Mutating a minibinder against a DUF4166 protein

The target is a DUF4166 domain-containing protein from Actinomycetes.

Target sequence: MTPVFMQALGSDFDRLHPNLAWRYSIDSTSGVALNGHGMYESVYINSALTPPVIRYYGNRAAMPARTSRMVPFTEEHYCYRDELGRECLAMLRTFEYSNGTKKLNSVKVPASSGIVDFFGDGPELLYPVELSVNSRGDLLMESGPLRWLGKGPKLGMRGLFGAQMRYMEGWDEKNDRFRCDATVRNPVIGEILHFRGWFTTADRLCTLQDIPDEAWTENLIDRES

Starting binder: SEEEIRELAREFREYGLEAFAEHPDWDGDEEFYDVLVGIAAGAQRLFAKQGKKIDEDRLKAAKDAPNFQAHVERVSEVLAEAARQQ

Co-folded model of the target and the binder:
Amino acid sequence: MTPVFMQALGSDFDRLHPNLAWRYSIDSTSGVALNGHGMYESVYINSALTPPVIRYYGNRAAMPARTSRMVPFTEEHYCYRDELGRECLAMLRTFEYSNGTKKLNSVKVPASSGIVDFFGDGPELLYPVELSVNSRGDLLMESGPLRWLGKGPKLGMRGLFGAQMRYMEGWDEKNDRFRCDATVRNPVIGEILHFRGWFTTADRLCTLQDIPDEAWTENLIDRES
Amino acid sequence: SEEEIRELAREFREYGLEAFAEHPDWDGDEEFYDVLVGIAAGAQRLFAKQGKKIDEDRLKAAKDAPNFQAHVERVSEVLAEAARQQ
Repeated sequence: MTPVFMQALGSDFDRLHPNLAWRYSIDSTSGVALNGHGMYESVYINSALTPPVIRYYGNRAAMPARTSRMVPFTEEHYCYRDELGRECLAMLRTFEYSNGTKKLNSVKVPASSGIVDFFGDGPELLYPVELSVNSRGDLLMESGPLRWLGKGPKLGMRGLFGAQMRYMEGWDEKNDRFRCDATVRNPVIGEILHFRGWFTTADRLCTLQDIPDEAWTENLIDRES
Repeated sequence: SEEEIRELAREFREYGLEAFAEHPDWDGDEEFYDVLVGIAAGAQRLFAKQGKKIDEDRLKAAKDAPNFQAHVERVSEVLAEAARQQ
């Protein structure tokens, strides 16, 4: 079996920092999950994302709750195969605000140009993502335009309703922990989401039966135009 | 609360965003329609706070688009032109 990021990066996977390579080397046959804990030093949501927008996606495990600093979070990795036989990496991310939690969950599957990154519990959102590794061994993710997977006409998510995502993850040698930086930009509004911080993670035994129901996302299908 | 969400969505639908008038080809749910309204209203409010002029007549005229996708594109262009102002 081949982990999602090994499939997507091919030989470039060997250029990852060793701790990143370890983190992304599990698959559905590994019998292992990852449990991470960290701190977002900054979570930014553009004020143009009004409460109905934040609540809609927040109720679907696809949005942090609000702009804030020093937000504790957890991140869990689970691996399984979907009905099409594709290796899947589910990432459950929980923002732990003082007055409650919100989730930003995704499932990543291999694609011909990198990965396809599904967000939300329906899922509602899809990013086609290209992966690369920089000279420091950091993982870089850069998406094409967001696609809407929910009910309704097939909308080209361009302009006011479009988005593109960028993500960086690396190892901080001085502090002995991972660092991450995620941005989402809209071509009309500009930066709409930005969260950055640090985390540590560890593996644990996890059979397919141990995977929480929340991590199992069905209908991981890119809608064709 | 759900009451607060509904009040905010109603406000955005009534204030300056009639540009998302119904089209025969809309088959999405009402909650997602409120998301689209909310994004457009939020951008409009942001640009107004920045002192940018939004062509509200063109926003209202966007409802004459032949379908929902064209409507969305026209609203997006009006707001994008405002965003480009210094």

All structures and changes in binding here are computed predictions, with no measurement to confirm them.

What does Ser1Met/His23Asp/Val72Leu do to the binder?

Prediction: It is expected to hurt badly. Only Val72, in the binder's fourth helix, had a steady contact, with the target's Phe161. The candidate cannot be placed reliably on the target, so the cause is unclear.

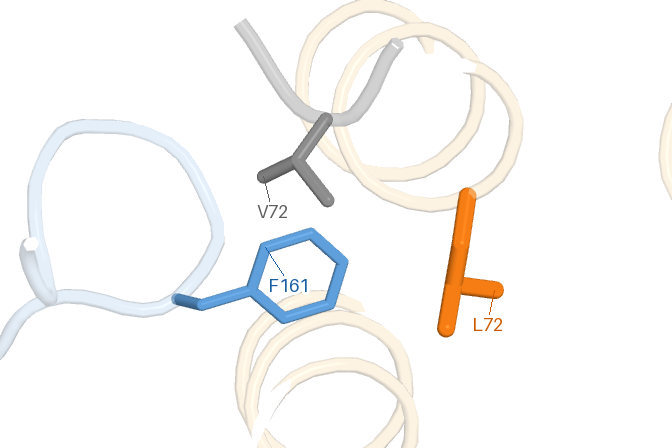
Val72Leu overlaid on the earlier pose near Phe161, with the old side chain gray, the new one orange and the target blue. Here and below, any dashes link polar atoms that lie close in one sampled model; the description keeps to bonds found in a majority of the models.

How does Glu31Gln/Val35Leu/Val75Pro fare?

Prediction: This is expected to hurt greatly, and no dependable pose emerges. In the second helix, Glu31 formed a salt bridge with target Arg60, while Val35 rested on target Val53 and Tyr56. Glutamine removes that charge, and proline may disrupt the fourth helix.

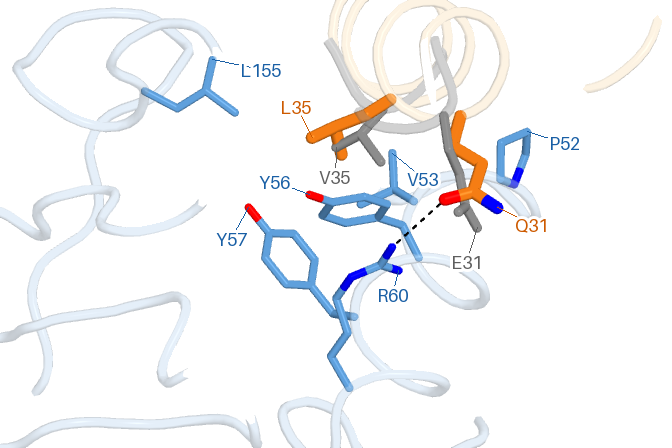
Val35Leu and Glu31Gln beside target Val53, Tyr56 and Arg60.

What about Gly38Ala/Val72Leu?

Prediction: The pair is expected to help and becomes the running best. In the second helix, Gly38's backbone hydrogen bond to target Thr50 gives way to Ala38 packing against target Pro52. Leu72 keeps the Phe161 contact. Either added bit of nonpolar surface could improve the fit.

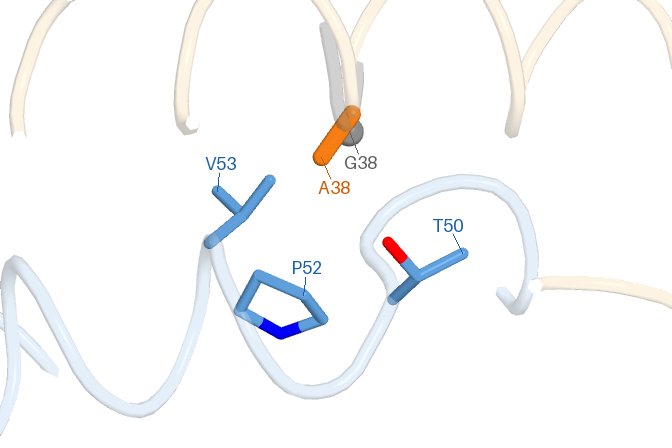
Gly38Ala with target Thr50, Pro52 and Val53.

Does Gly16Leu/His23Asp/Arg74Ala make a difference?

Prediction: It is expected to hurt severely. None of these positions holds a steady target contact before or after, and small shifts elsewhere do not explain the drop.

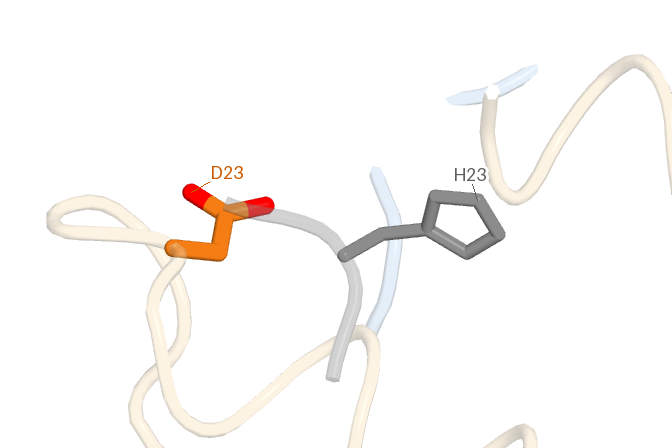
His23Asp, with the old binder overlaid on the new pose and no target residue close enough to draw.

What happens with Glu31Leu/Val35Tyr/Leu79Lys?

Prediction: Binding is expected to be hurt considerably, and the model finds no convincing pose. Leucine cannot pair with target Arg60, tyrosine may crowd Val35's spot by target Val53 and Tyr56, and lysine puts charge where Leu79 touched target Leu160. Any could be responsible.

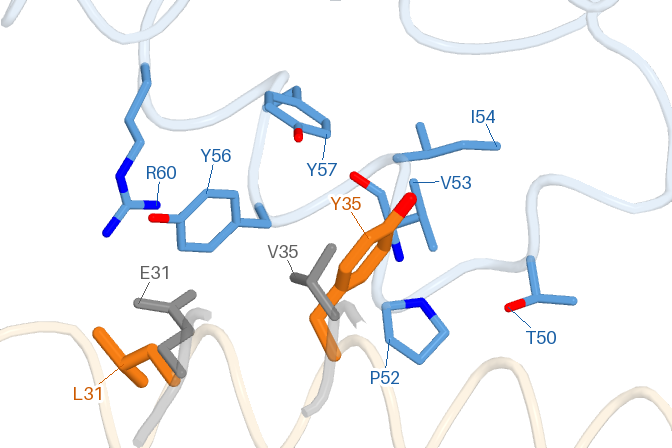
Val35Tyr and Glu31Leu overlaid on the earlier pose near target Val53, Tyr56 and Arg60.

How about Leu46Phe/Ala48Val/Arg74Ala?

Prediction: These mutations are expected to help, and all join the running best. In the second helix, Leu46 touched only target Ala48, whereas Phe46 also reaches target Asn46 and Ile189. The broader ring is a plausible contributor, though it is not tested alone. Binder positions 48 and 74 stay off the target.

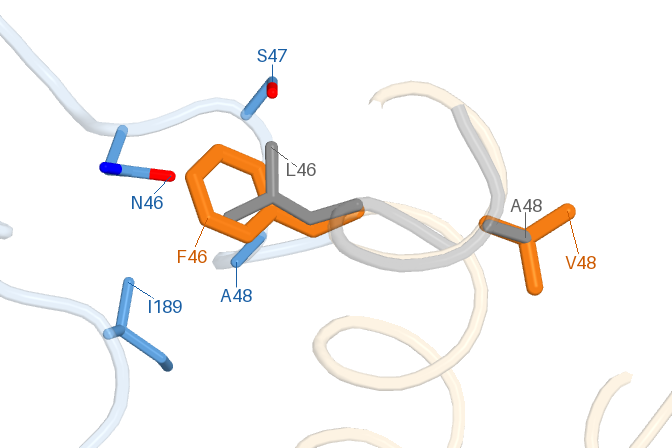
Leu46Phe and Ala48Val near target Asn46, Ala48 and Ile189.

What comes of Arg6Glu/His23Asp/Gln69Glu?

Prediction: The combination is expected to hurt. Positions 6 and 23 make no steady contact. In the fourth helix, Glu69 gains a salt bridge to target Arg158 and touches target Leu155, but loses glutamine's hydrogen bond to the target's Gly156 backbone. Binder Phe12, Phe20 and Ala38 also lose contacts, which may outweigh the new charge pair.

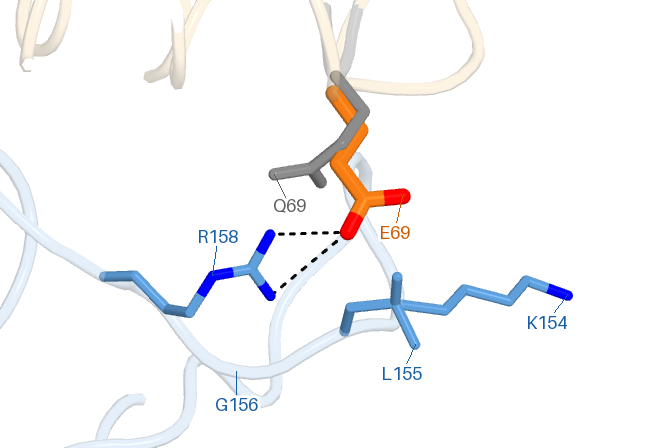
Gln69Glu with target Leu155, Gly156 and Arg158.

Where does Gly16Leu/His23Asp/Tyr33Ile lead?

Prediction: It is expected to help, giving a new running best. Asp23, in a binder loop, now meets target Gly152 and Pro153, where histidine had no steady contact. Leu16 and Ile33 stay off the target, but binder Phe12 moves onto Phe161 and Phe20 onto Gly152 and Pro153, suggesting the first helix resettles. Gly16Leu and His23Asp appeared together in a poor candidate earlier, so their effect seems to depend on the surrounding sequence.

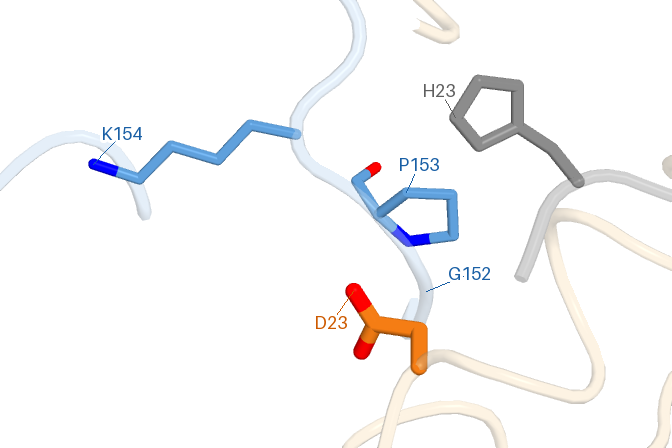
His23Asp by target Gly152 and Pro153, with the old binder overlaid on the new pose.

What is the effect of Asp25Ser/Glu31Leu?

Prediction: Little change is expected, and the running best stays. Leu31 keeps the contact with target Tyr56 but gives up the Arg60 salt bridge. Loop residue 25, which only grazed the target, now hydrogen-bonds to its Gly152 backbone. The bridge is either dispensable or compensated for.

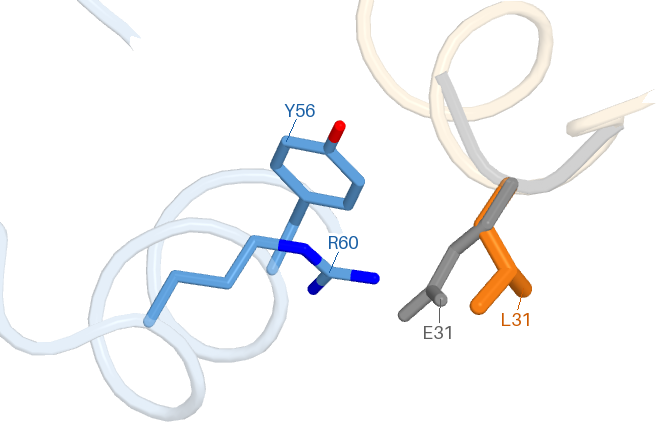
Glu31Leu beside target Tyr56 and Arg60.

And Glu73Ser/Leu79Phe?

Prediction: Binding is expected to stay about level, so neither mutation is kept. In the fourth helix, Ser73 loses glutamate's salt bridge to target Arg158, while Phe79 lies against target Leu160 as leucine did. Another charge pair looks negotiable.

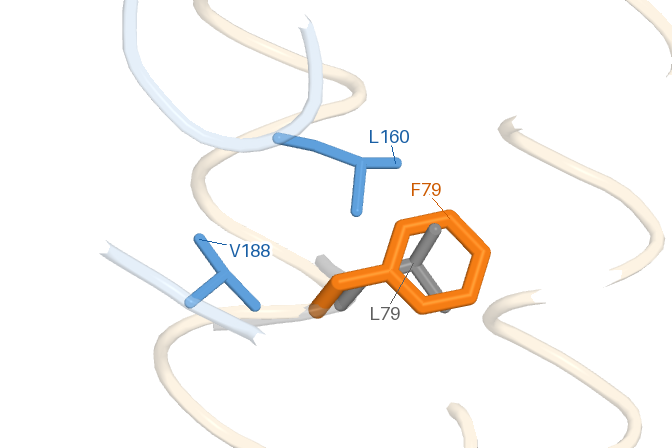
Leu79Phe near target Leu160 and Val188.

How does the binder take Phe32Arg/Gly42Asn/Gln69Phe?

Prediction: This set is expected to hurt a great deal. Phe32 lay against target Tyr56, Trp148 and Leu155. Arginine keeps only Tyr56 of these and, despite a hydrogen bond to the target's Lys151 backbone, brings positive charge close to target Arg223. Asn42 gains a hydrogen bond to target Thr50, while Phe69 swaps the Gly156 bond for packing on target Lys154 and Leu155. Charge in an aromatic patch is a likely culprit, though unproven.

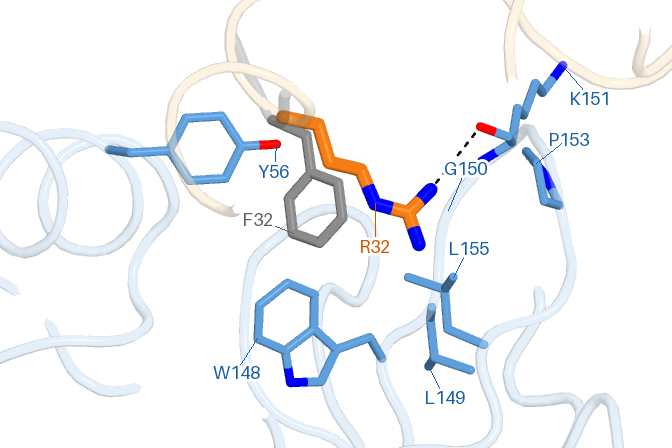
Phe32Arg among target Tyr56, Trp148, Lys151 and Leu155.

What does Asp25Gly/Ile39Leu change?

Prediction: The expected effect is roughly neutral, and the pair is set aside. Leu39, in the second helix, touches target Leu160 and Phe161 just as isoleucine did, and Gly25 forfeits only a glancing contact.

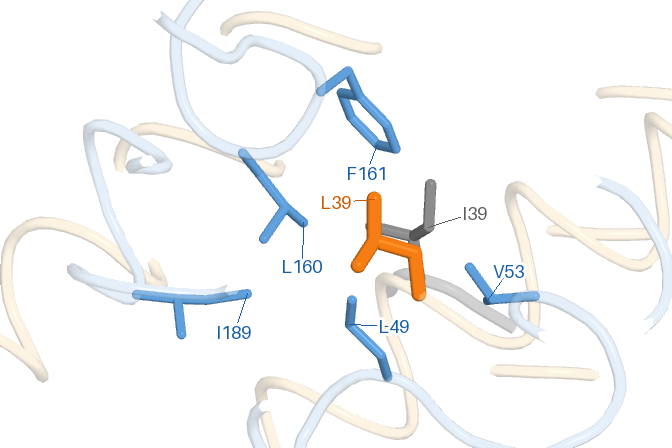
Ile39Leu with target Leu160 and Phe161.

What follows from Ser1Met/Glu56Phe/Leu79Ile?

Prediction: Together they are expected to help, and the candidate becomes the running best. Positions 1 and 56 have no steady target contact, and Ile79 only brushes target Leu160 and Val188, where leucine packed against Leu160. The contacts do not account for the gain.

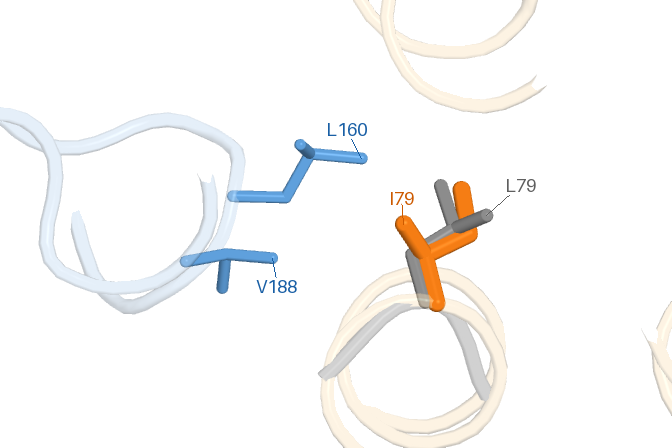
Leu79Ile near target Leu160 and Val188.

How does Ala43Val/Phe46Glu/Phe68Leu compare?

Prediction: No real difference is expected, so the running best stands. Val43 retains target Leu160 and Ile189, and Leu68 retains target Pro153 and Leu155. Glu46 loses the ring's contacts with target Asn46 and Ile189 but hydrogen-bonds to target Ser47, suggesting this spot accepts polar chemistry too.

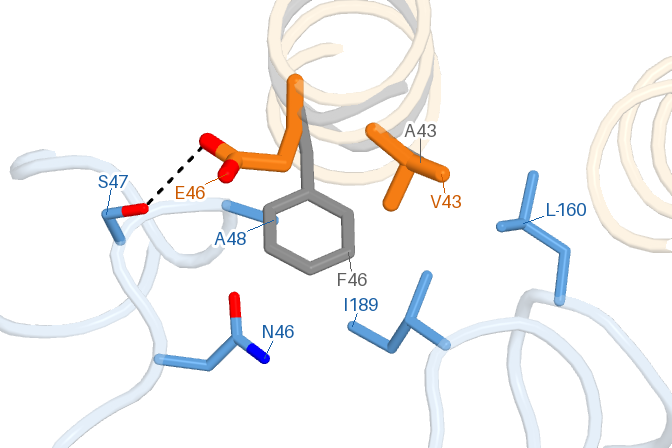
Phe46Glu and Ala43Val beside target Ser47, Ala48, Leu160 and Ile189.

What about Asp29Glu/Leu36Pro/Phe46Lys?

Prediction: It is expected to hurt sharply, leaving no trustworthy pose. Asp29 only skimmed target Arg60, but Leu36 sat against target Phe161, and proline there could break the second helix. Lysine also removes Phe46's ring, so the blame cannot be pinned down.

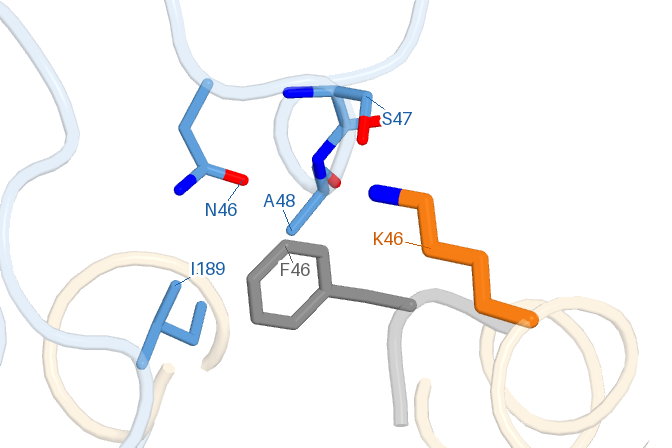
Phe46Lys overlaid on the earlier pose near target Asn46, Ala48 and Ile189.

The best design overall carries Ser1Met/Gly16Leu/His23Asp/Tyr33Ile/Gly38Ala/Leu46Phe/Ala48Val/Glu56Phe/Val72Leu/Arg74Ala/Leu79Ile. It is predicted to bind far better than the start, with a confidently modelled interface.

Final binder: MEEEIRELAREFREYLLEAFAEDPDWDGDEEFIDVLVAIAAGAQRFFVKQGKKIDFDRLKAAKDAPNFQAHLEAVSEVIAEAARQQ

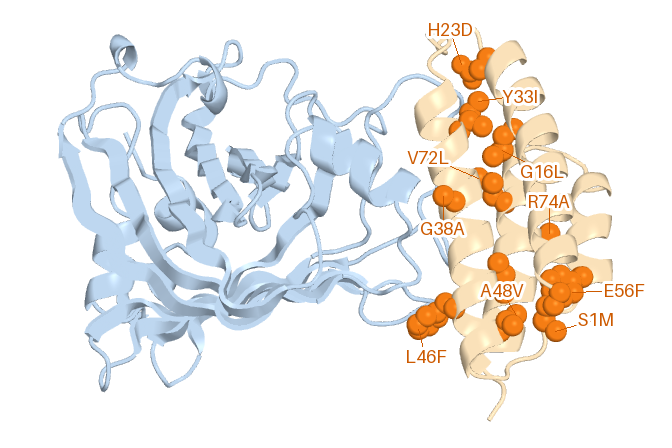
The final complex, with the target pale blue, the binder pale orange and mutated side chains as orange spheres.

The predictions favor a largely nonpolar interface. Binder Phe12, Leu36, Ile39 and Leu72 gather around target Phe161, while Phe32 and Val35 cover target Tyr56 and its neighbors. Small Ala38 suits target Pro52, and Ala43, Phe46 and Phe47 line the target's Val188–Ile189 stretch. Along the target's Gly152–Gly156 loop, binder Phe20, Asp23 and Phe68 supply packing, and Gln69 bonds to the backbone.

There appears to be room for similar hydrophobic side chains at binder positions 39, 43, 68 and 79, and for glutamate at 46. The salt bridges from Glu31 and Glu73 seem less essential. The predictions lean against proline within the binder's helices, positive charge at 32, 46 or 79, larger residues at 35 and replacing Gln69, although each of these was tried only alongside other mutations.